# Nanobody mutations against a helix-turn-helix regulator

The surface this nanobody covers is mostly helical, with aromatic and aliphatic side chains bordered by polar and charged ones. It belongs to the target, a helix-turn-helix transcriptional regulator from Alphaproteobacteria.

Target sequence: MLDIVENLGKRQLSVTSFASRYSVTTRYIQKLFEGEGTTFTEYVLERRLLEANRLLGDSRYAERSIGDIAFKVGFGDLSYFTRSFRRRFGMTPSDAREQARRDGAIL

Starting nanobody: DVQLVESGGGLVQPGGSLRLSCAASESTFSLYPMAWYRQGPGEQRELVAVIMTSGRETYADSVKGRFTISRDNAKNMVYLLMSNLRPEDTAVYYCNRLFEGPWGQGTQVTVSS

This is the structural model for those sequences.
């Protein structure tokens, strides 16, 4: 019950839905991320990719498919996930998992 | 089981000050942008202040210049210093990650003469 990551992964996060949910304007949200040199959409994508990479390297998730991990972190399109992941990390999700297994295979 | 415990609320007169605290139990606290939210009677929860992992702070227009958010990553703490309080600041205040985790009980702030 306390695994809130599943709720965030399922949640459709858009500038409009976030702004409406918390009684702020879309302009406020845009300015928040402009100050970080990014956009809401890019920031959310970055956080999802970082979480996916963490899960791919977690032995507790070794049995989960790439598609299951993509879905868990909020992607609805495996092709988009794979392309975005490769663009961000320089390798496919499968390669990243395999590299993490080699790095941890000492035990 | 992340636990967020808000404290520091109370009854204060208009123009007064309070410092809210938020203790988080999660050891990865420093990896997340944190925010203070508030919910007044019969209202939806609204975003009040955000502190990014970079340390940059942002505020809702209604509190800008009066409230200051800060964090102490070594202690897993987030703070909200509230100054020049007004009756419309009356609400239950909650802390959480910017992209929601479990909610704590909140801490009541009442501004009344």

All structures and binding effects described here come from a prediction model, not from laboratory measurement. Numbering runs sequentially along each chain, without an antibody scheme. Every mutation is in the binder, and each trial modifies the running best, initially the starting design.

At the start, the binder's framework residues Y37, L47 and W103 gather around target Y22 and Y28. Of its binding loops, CDR1 meets target Y43, CDR2 covers target L32 and E36, and CDR3 sets F99 against target F18, F33, F40 and Y43.

## Trial 1: R56E and E100L

What happens when CDR2 reverses a charge and CDR3 loses one?

Prediction: The variant scores below the starting design and has no reliable pose. Binder R56 forms a salt bridge with target E36 and a hydrogen bond to the backbone of target L32. Glutamate can supply neither and probably repels E36. Binder E100 only grazes target Y22, though its replacement may also contribute.

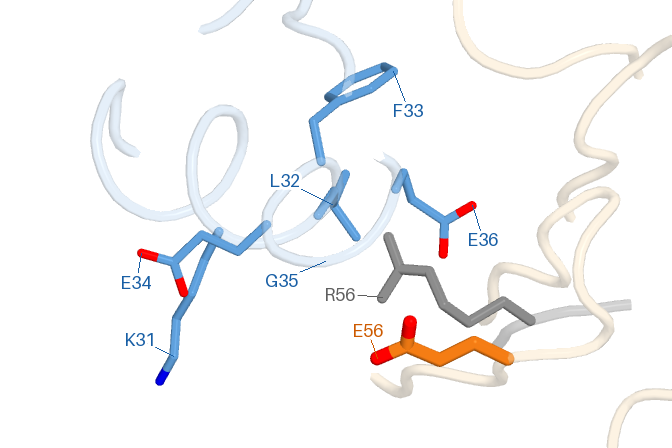
R56E near target L32, G35 and E36, with the old side chain gray, the new one orange and target residues blue. Here and below, any dashes link polar atoms that lie close in one sampled model; only those that persist from model to model count as bonds in the text.

## Trial 2: S54H and R56L

How do histidine and leucine fare in CDR2?

Prediction: Predicted affinity is lower, and the binder's placement is uncertain. Binder S54 and R56 both engage target E36. Leucine cannot hydrogen-bond to a carboxylate, and histidine may be too large to reproduce serine's geometry.

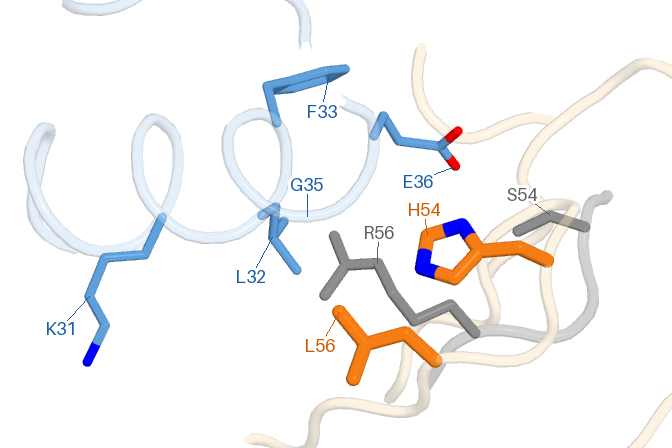
R56L and S54H beside target L32, G35 and E36.

## Trial 3: L98M and G101M

What comes of adding methionines to CDR3?

Prediction: This variant scores above the starting design and becomes the running best. Binder L98 rests against target L32, while M98 also reaches target F18 and F33, plausibly because its flexible chain fits between the rings. Binder position 101 has no consistent contact before or after.

The pose also moves. Binder S27 and T28 hydrogen-bond to target R60 and E51 respectively, while binder E26 approaches the like-charged E51. Neither mutation can take sole credit.

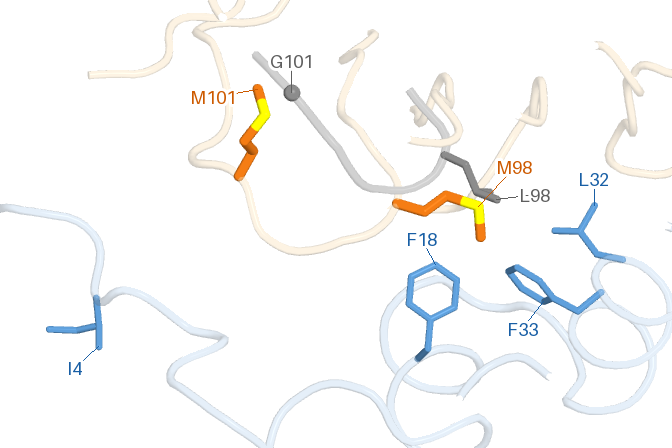
L98M and G101M with target I4, F18, L32 and F33.

## Trial 4: M52W and R56N

Does CDR2 accept a larger residue at 52 and a smaller one at 56?

Prediction: The pair is far inferior by the score, with no dependable pose. Binder M52 lies against target L32, F33, E36 and Y43. Tryptophan needs more room there, and asparagine gives up R56's salt bridge to target E36, but the cause remains unresolved.

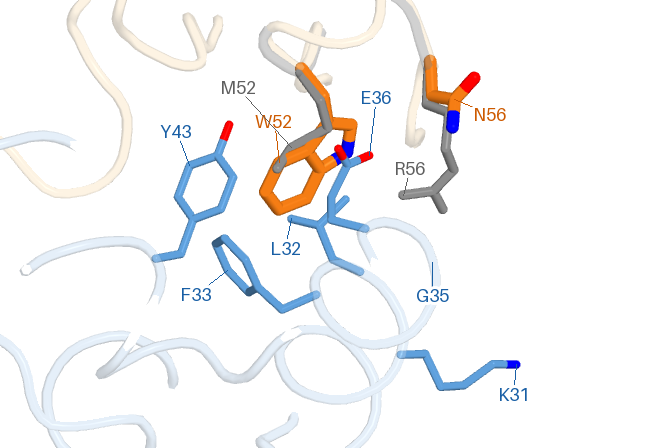
M52W and R56N, overlaid on the earlier pose, near target L32, F33, E36 and Y43.

## Trial 5: M52W, R56N and Y59S

What if the same pair comes with a serine further along CDR2?

Prediction: Predicted affinity is higher than that of the running best, and all three mutations carry forward. Binder W52 keeps methionine's partners and adds target T38, suggesting that a broad ring suits this patch. Binder N56 hydrogen-bonds to target E36 in place of the salt bridge. The pose shifts, bringing binder Y32 onto target L50 and binder E46 onto target S23. Binder T58 gains a backbone hydrogen bond with target Y28, while the contacts with target E51 and R60 disappear.

Only Y59S separates this variant from trial 4, so it makes the difference in this background. The contacts do not say why, since tyrosine and serine both merely brush target Y28.

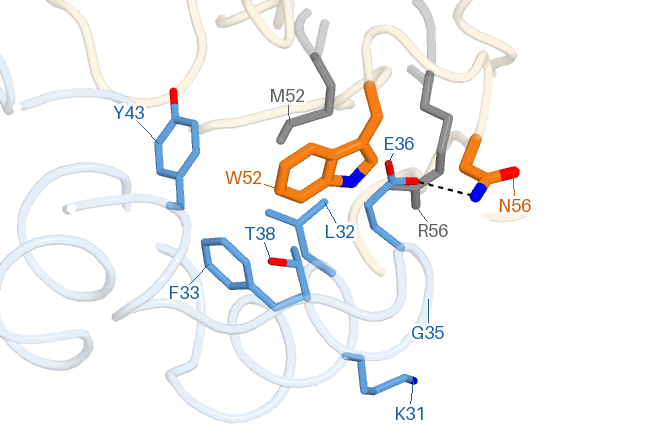
M52W and R56N among target L32, F33, E36, T38 and Y43.

## Trial 6: W52E and T58F

What follows when CDR2 loses a ring at 52 and gains one at 58?

Prediction: The design scores far below the running best and cannot be placed reliably. Glutamate would replace binder W52's broad packing surface with a negative charge beside target E36. Phenylalanine may also crowd target Y28, where binder T58 sits.

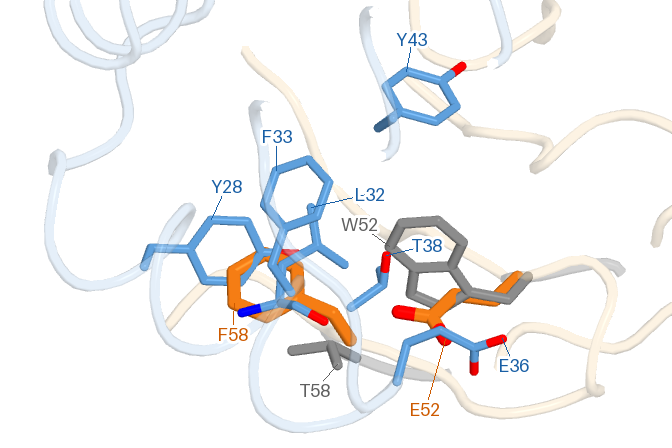
W52E and T58F, overlaid on the earlier pose, with target Y28, L32 and E36.

## Trial 7: Y32R and S59H

How do arginine in CDR1 and histidine in CDR2 compare?

Prediction: Predicted affinity is much lower, and no clear pose emerges. Binder Y32 leans on target R47 and L50, so arginine probably sacrifices ring packing while bringing like charges together. Binder S59 hardly meets the target, leaving histidine's effect unclear.

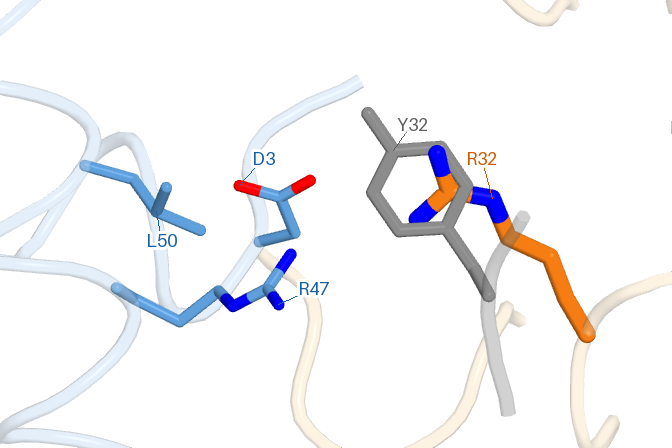
Y32R beside target D3, R47 and L50.

## Trial 8: Y32N and N56R

What does restoring arginine in CDR2 do alongside an asparagine in CDR1?

Prediction: By the score, the combination is far inferior. Binder R56 recovers its salt bridge to target E36 and its hydrogen bond to the target L32 backbone. However, binder N32 loses target L50 and scarcely reaches R47. Binder W52 also leaves target T38 and Y43, and binder F99 loses a backbone hydrogen bond with target Y22. These losses apparently outweigh both the salt bridge and new packing of binder M101 against target L2.

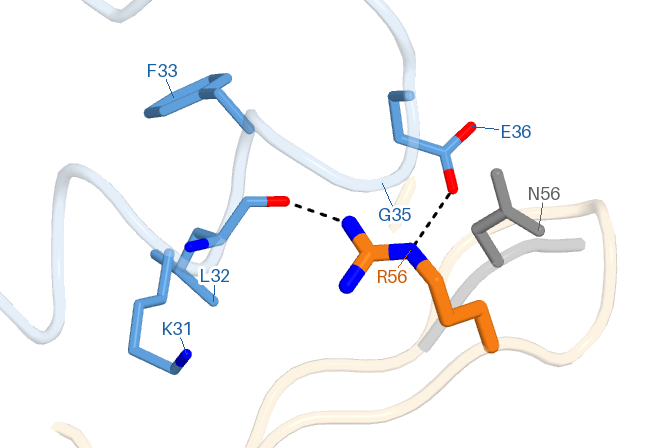
N56R near target L32, G35 and E36.

## Trial 9: W52Y, T58M and M98Y

Can CDR2 and CDR3 exchange these packing side chains?

Prediction: The variant scores well below the running best, with its pose unresolved. Binder W52 and M98 both cover target L32, F33 and Y43. Tyrosine may be too small at 52 and too rigid at 98, while methionine lengthens binder position 58 beside target Y28. These effects cannot be separated.

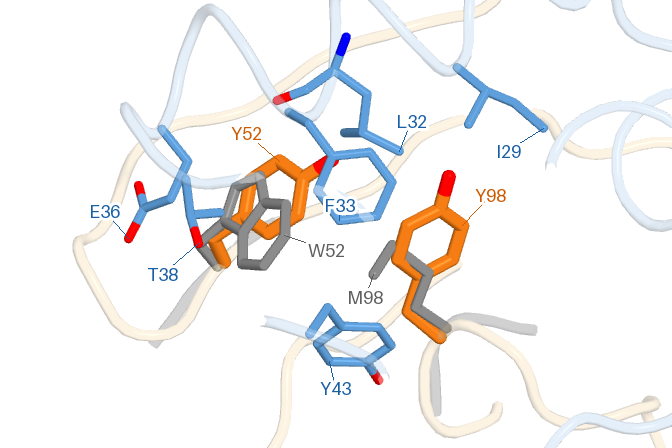
W52Y and M98Y, overlaid on the earlier pose, with target L32, F33 and Y43.

## Trial 10: Y32R and W52T

What is the effect of replacing aromatics in both CDR1 and CDR2?

Prediction: Predicted affinity is far lower, without a trustworthy pose. Threonine is probably too short to span binder W52's patch from target L32 to Y43. Arginine at binder position 32 would again face the positive target R47.

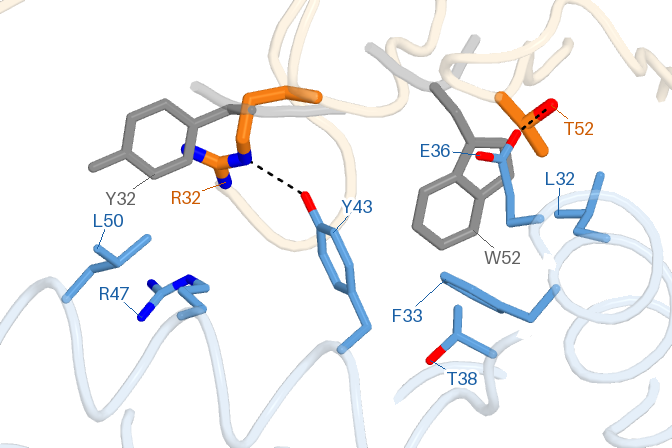
W52T and Y32R with target L32, F33, Y43, R47 and L50.

## Trial 11: N56V and T58R

How do valine and arginine fare in CDR2?

Prediction: They score far below the running best, and the model settles on no pose. Valine cannot replace binder N56's hydrogen bond to target E36. Arginine may be too long for binder T58's place against target Y28.

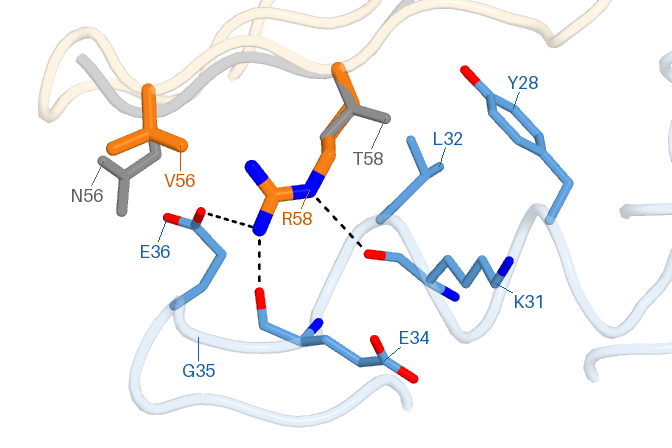
T58R and N56V near target Y28, L32 and E36.

## Trial 12: N56R, E57I and M101G

What happens when two starting residues return with an isoleucine in CDR2?

Prediction: The result is greatly inferior by the score, and its docking is uncertain. In the running best, binder M101 now lies against target M1 and R21 and has a backbone hydrogen bond with target D3. Glycine removes the packing side chain and may loosen the loop. Binder E57 has no consistent contact, and arginine's return beside target E36 does not rescue this combination.

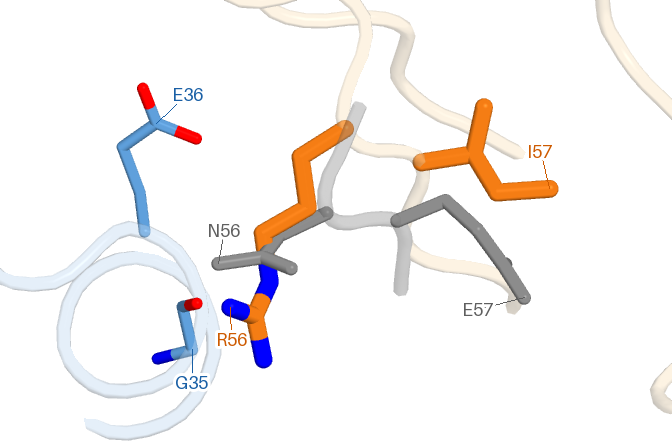
N56R and E57I beside target G35 and E36.

## Trial 13: S54G, S59I and F99A

How does trimming positions 54 and 99 while enlarging 59 turn out?

Prediction: Predicted affinity is much lower, with no credible placement. Binder F99 nestles among target I4, F18, Y22, I29 and F33, and its backbone hydrogen-bonds with that of I4. Alanine would leave this hydrophobic pocket largely empty. Glycine also removes binder S54's hydroxyl from target E36, while isoleucine's role at 59 is unclear.

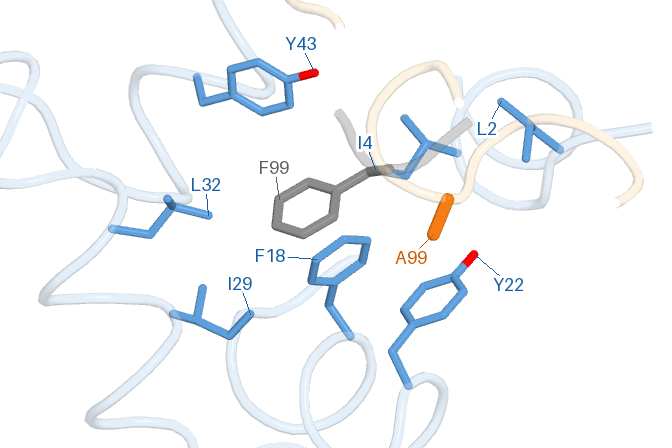
F99A among target I4, F18, Y22 and I29.

## Trial 14: S54K, S59L and F99L

Do lysine and leucines at those same positions change the answer?

Prediction: This variant also scores far below the running best and lacks a reliable pose. Leucine is hydrophobic but may not fill the pocket as binder F99's flat ring does. Lysine complements target E36 in charge, yet could overshoot binder S54's short hydrogen bond. Position 59 again offers no contact-based explanation.

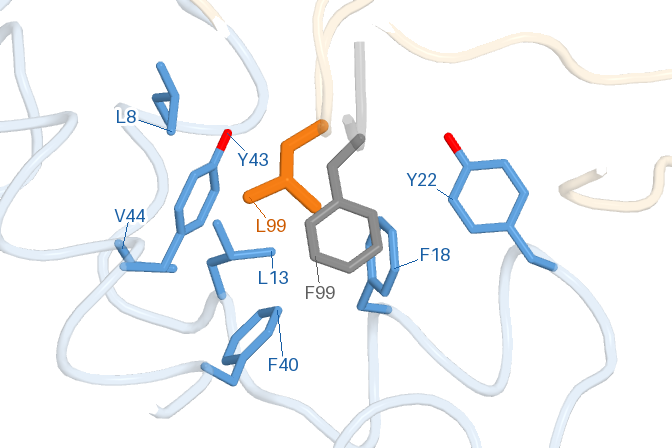
F99L with target F18, Y22, F40 and Y43.

## Trial 15: P33S and T58N

What do small polar replacements in CDR1 and CDR2 bring?

Prediction: The pair is superior by the score and becomes the running best. Binder N58 hydrogen-bonds to target Y28 and packs against both Y28 and L32, whereas T58 packs only against Y28 and bonds through a backbone contact. A compact amide seems to suit this spot.

Binder S33 keeps little of proline's contact with target Y43. Meanwhile, binder M98 gains a backbone hydrogen bond with Y43 and releases target L32 and F33. The gain belongs to the pair, as neither mutation appears alone.

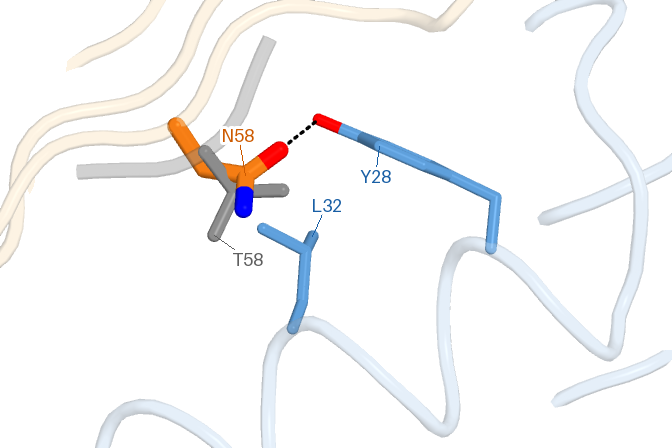
T58N beside target Y28 and L32.

## Trial 16: N58L and E100F

What if polar residues in CDR2 and CDR3 turn hydrophobic?

Prediction: Predicted affinity is far lower, and the pose becomes doubtful. Binder E100 now rests against target V5 and forms a salt bridge with target R47, which phenylalanine cannot maintain. Leucine likewise cannot make binder N58's hydrogen bond to target Y28. Either loss could matter.

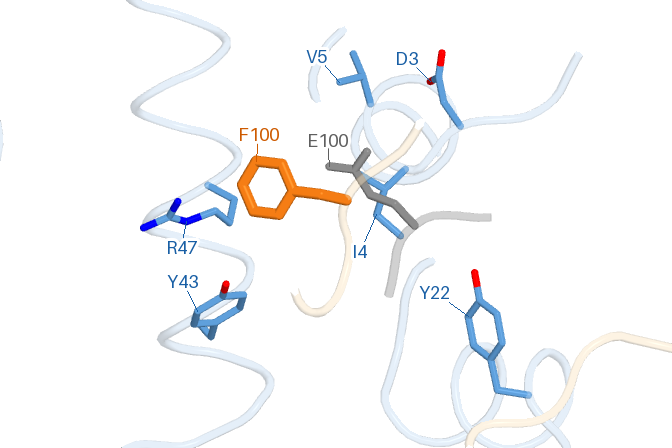
E100F near target V5, Y43 and R47.

## Trial 17: L31W, W52Y and M101K

How does a mutation in each binding loop play out?

Prediction: The design scores well below the running best, with no convincing pose. Tryptophan may crowd target L50, which binder L31 touches, and tyrosine shrinks the ring at binder position 52. Lysine could in principle pair with target D3, binder M101's neighbour, but no benefit shows in this combination.

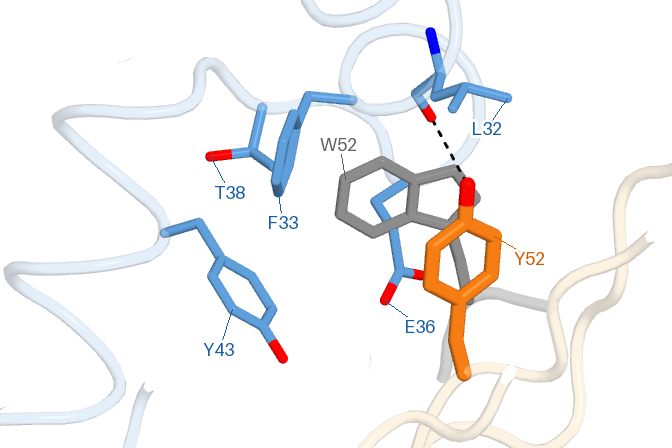
W52Y with target L32, F33, E36, T38 and Y43.

## Trial 18: V50K and W52S

Can CDR2 take lysine and serine in place of hydrophobic residues?

Prediction: The variant is far inferior by the score and has no settled placement. Binder V50 and W52 both cover target L32. Lysine would put a charge against that leucine and serine would leave it exposed, probably undoing the hydrophobic contact.

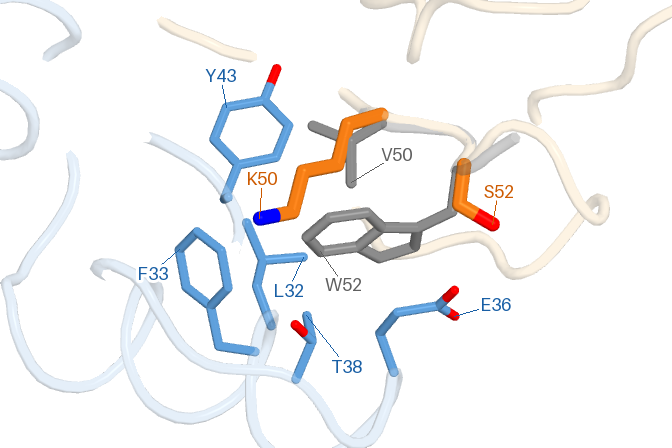
W52S and V50K, overlaid on the earlier pose, near target L32, F33 and Y43.

## Trial 19: S54T, N58E and F99Y

What comes of fairly similar side chains in CDR2 and CDR3?

Prediction: Predicted affinity is much lower, and the pose is unreliable. Tyrosine adds a hydroxyl that binder F99's hydrophobic pocket may not accommodate. Glutamate brings charge to binder N58's site by target Y28 and L32, and threonine's methyl could disturb binder S54's bond to target E36. No single culprit is isolated.

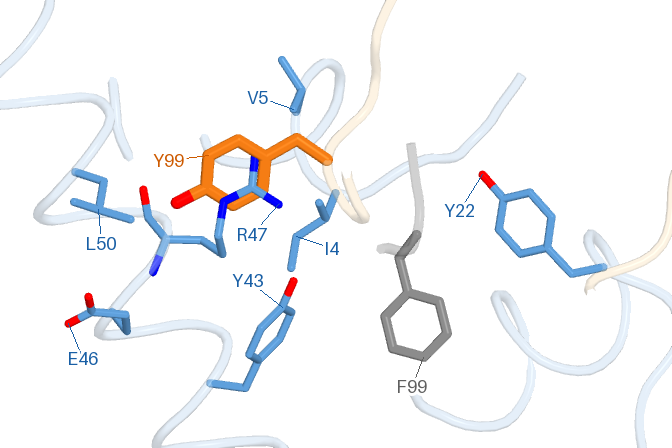
F99Y with target I4, Y22, Y43 and R47.

## The overall best design

The best design comes from trial 15 and carries P33S, M52W, R56N, T58N, Y59S, L98M and G101M. It scores far above the start, although its predicted interface is only moderately confident.

Final nanobody: DVQLVESGGGLVQPGGSLRLSCAASESTFSLYSMAWYRQGPGEQRELVAVIWTSGNENSADSVKGRFTISRDNAKNMVYLLMSNLRPEDTAVYYCNRMFEMPWGQGTQVTVSS

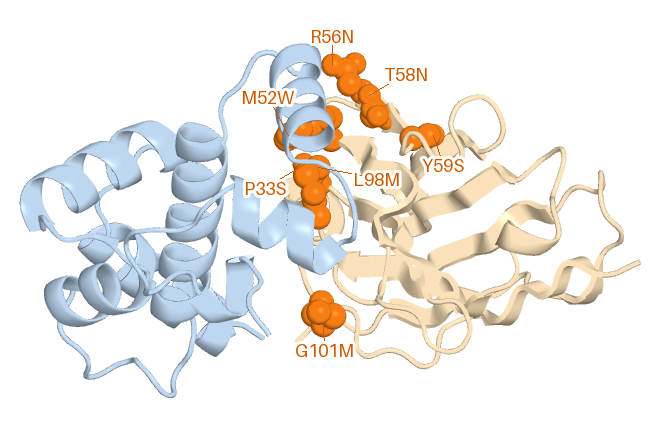
The final complex, with the target pale blue, the binder pale orange and side chains that differ from the start as orange spheres.

## What this target wants from a binder

Because mutations come in groups, these preferences are inferences. The predictions favor a hydrophobic center, with binder F99 in the pocket of target I4, F18, Y22, I29, F33 and Y43, and binder V50 and W52 over target L32. Tryptophan at 52, with asparagine at 56, is favored only when S59 accompanies them. Binder M98 and M101 add flexible packing and backbone hydrogen bonds around target Y43 and D3, and binder L31 and Y32 cover target L50.

Around that center, the predictions favor compact polar side chains, with binder S54 and N56 facing target E36 and binder N58 facing target Y28. Binder E100 supplies a negative charge for target R47. The framework contributes too, holding target Y22 through binder Y37 and L47.

The predictions disfavor combinations that shrink W52, replace F99 or Y32, or put bulky or charged residues at 58. They also disfavor an acid near target E36, a base near target R47, and hydrophobic replacements for the polar partners at the rim.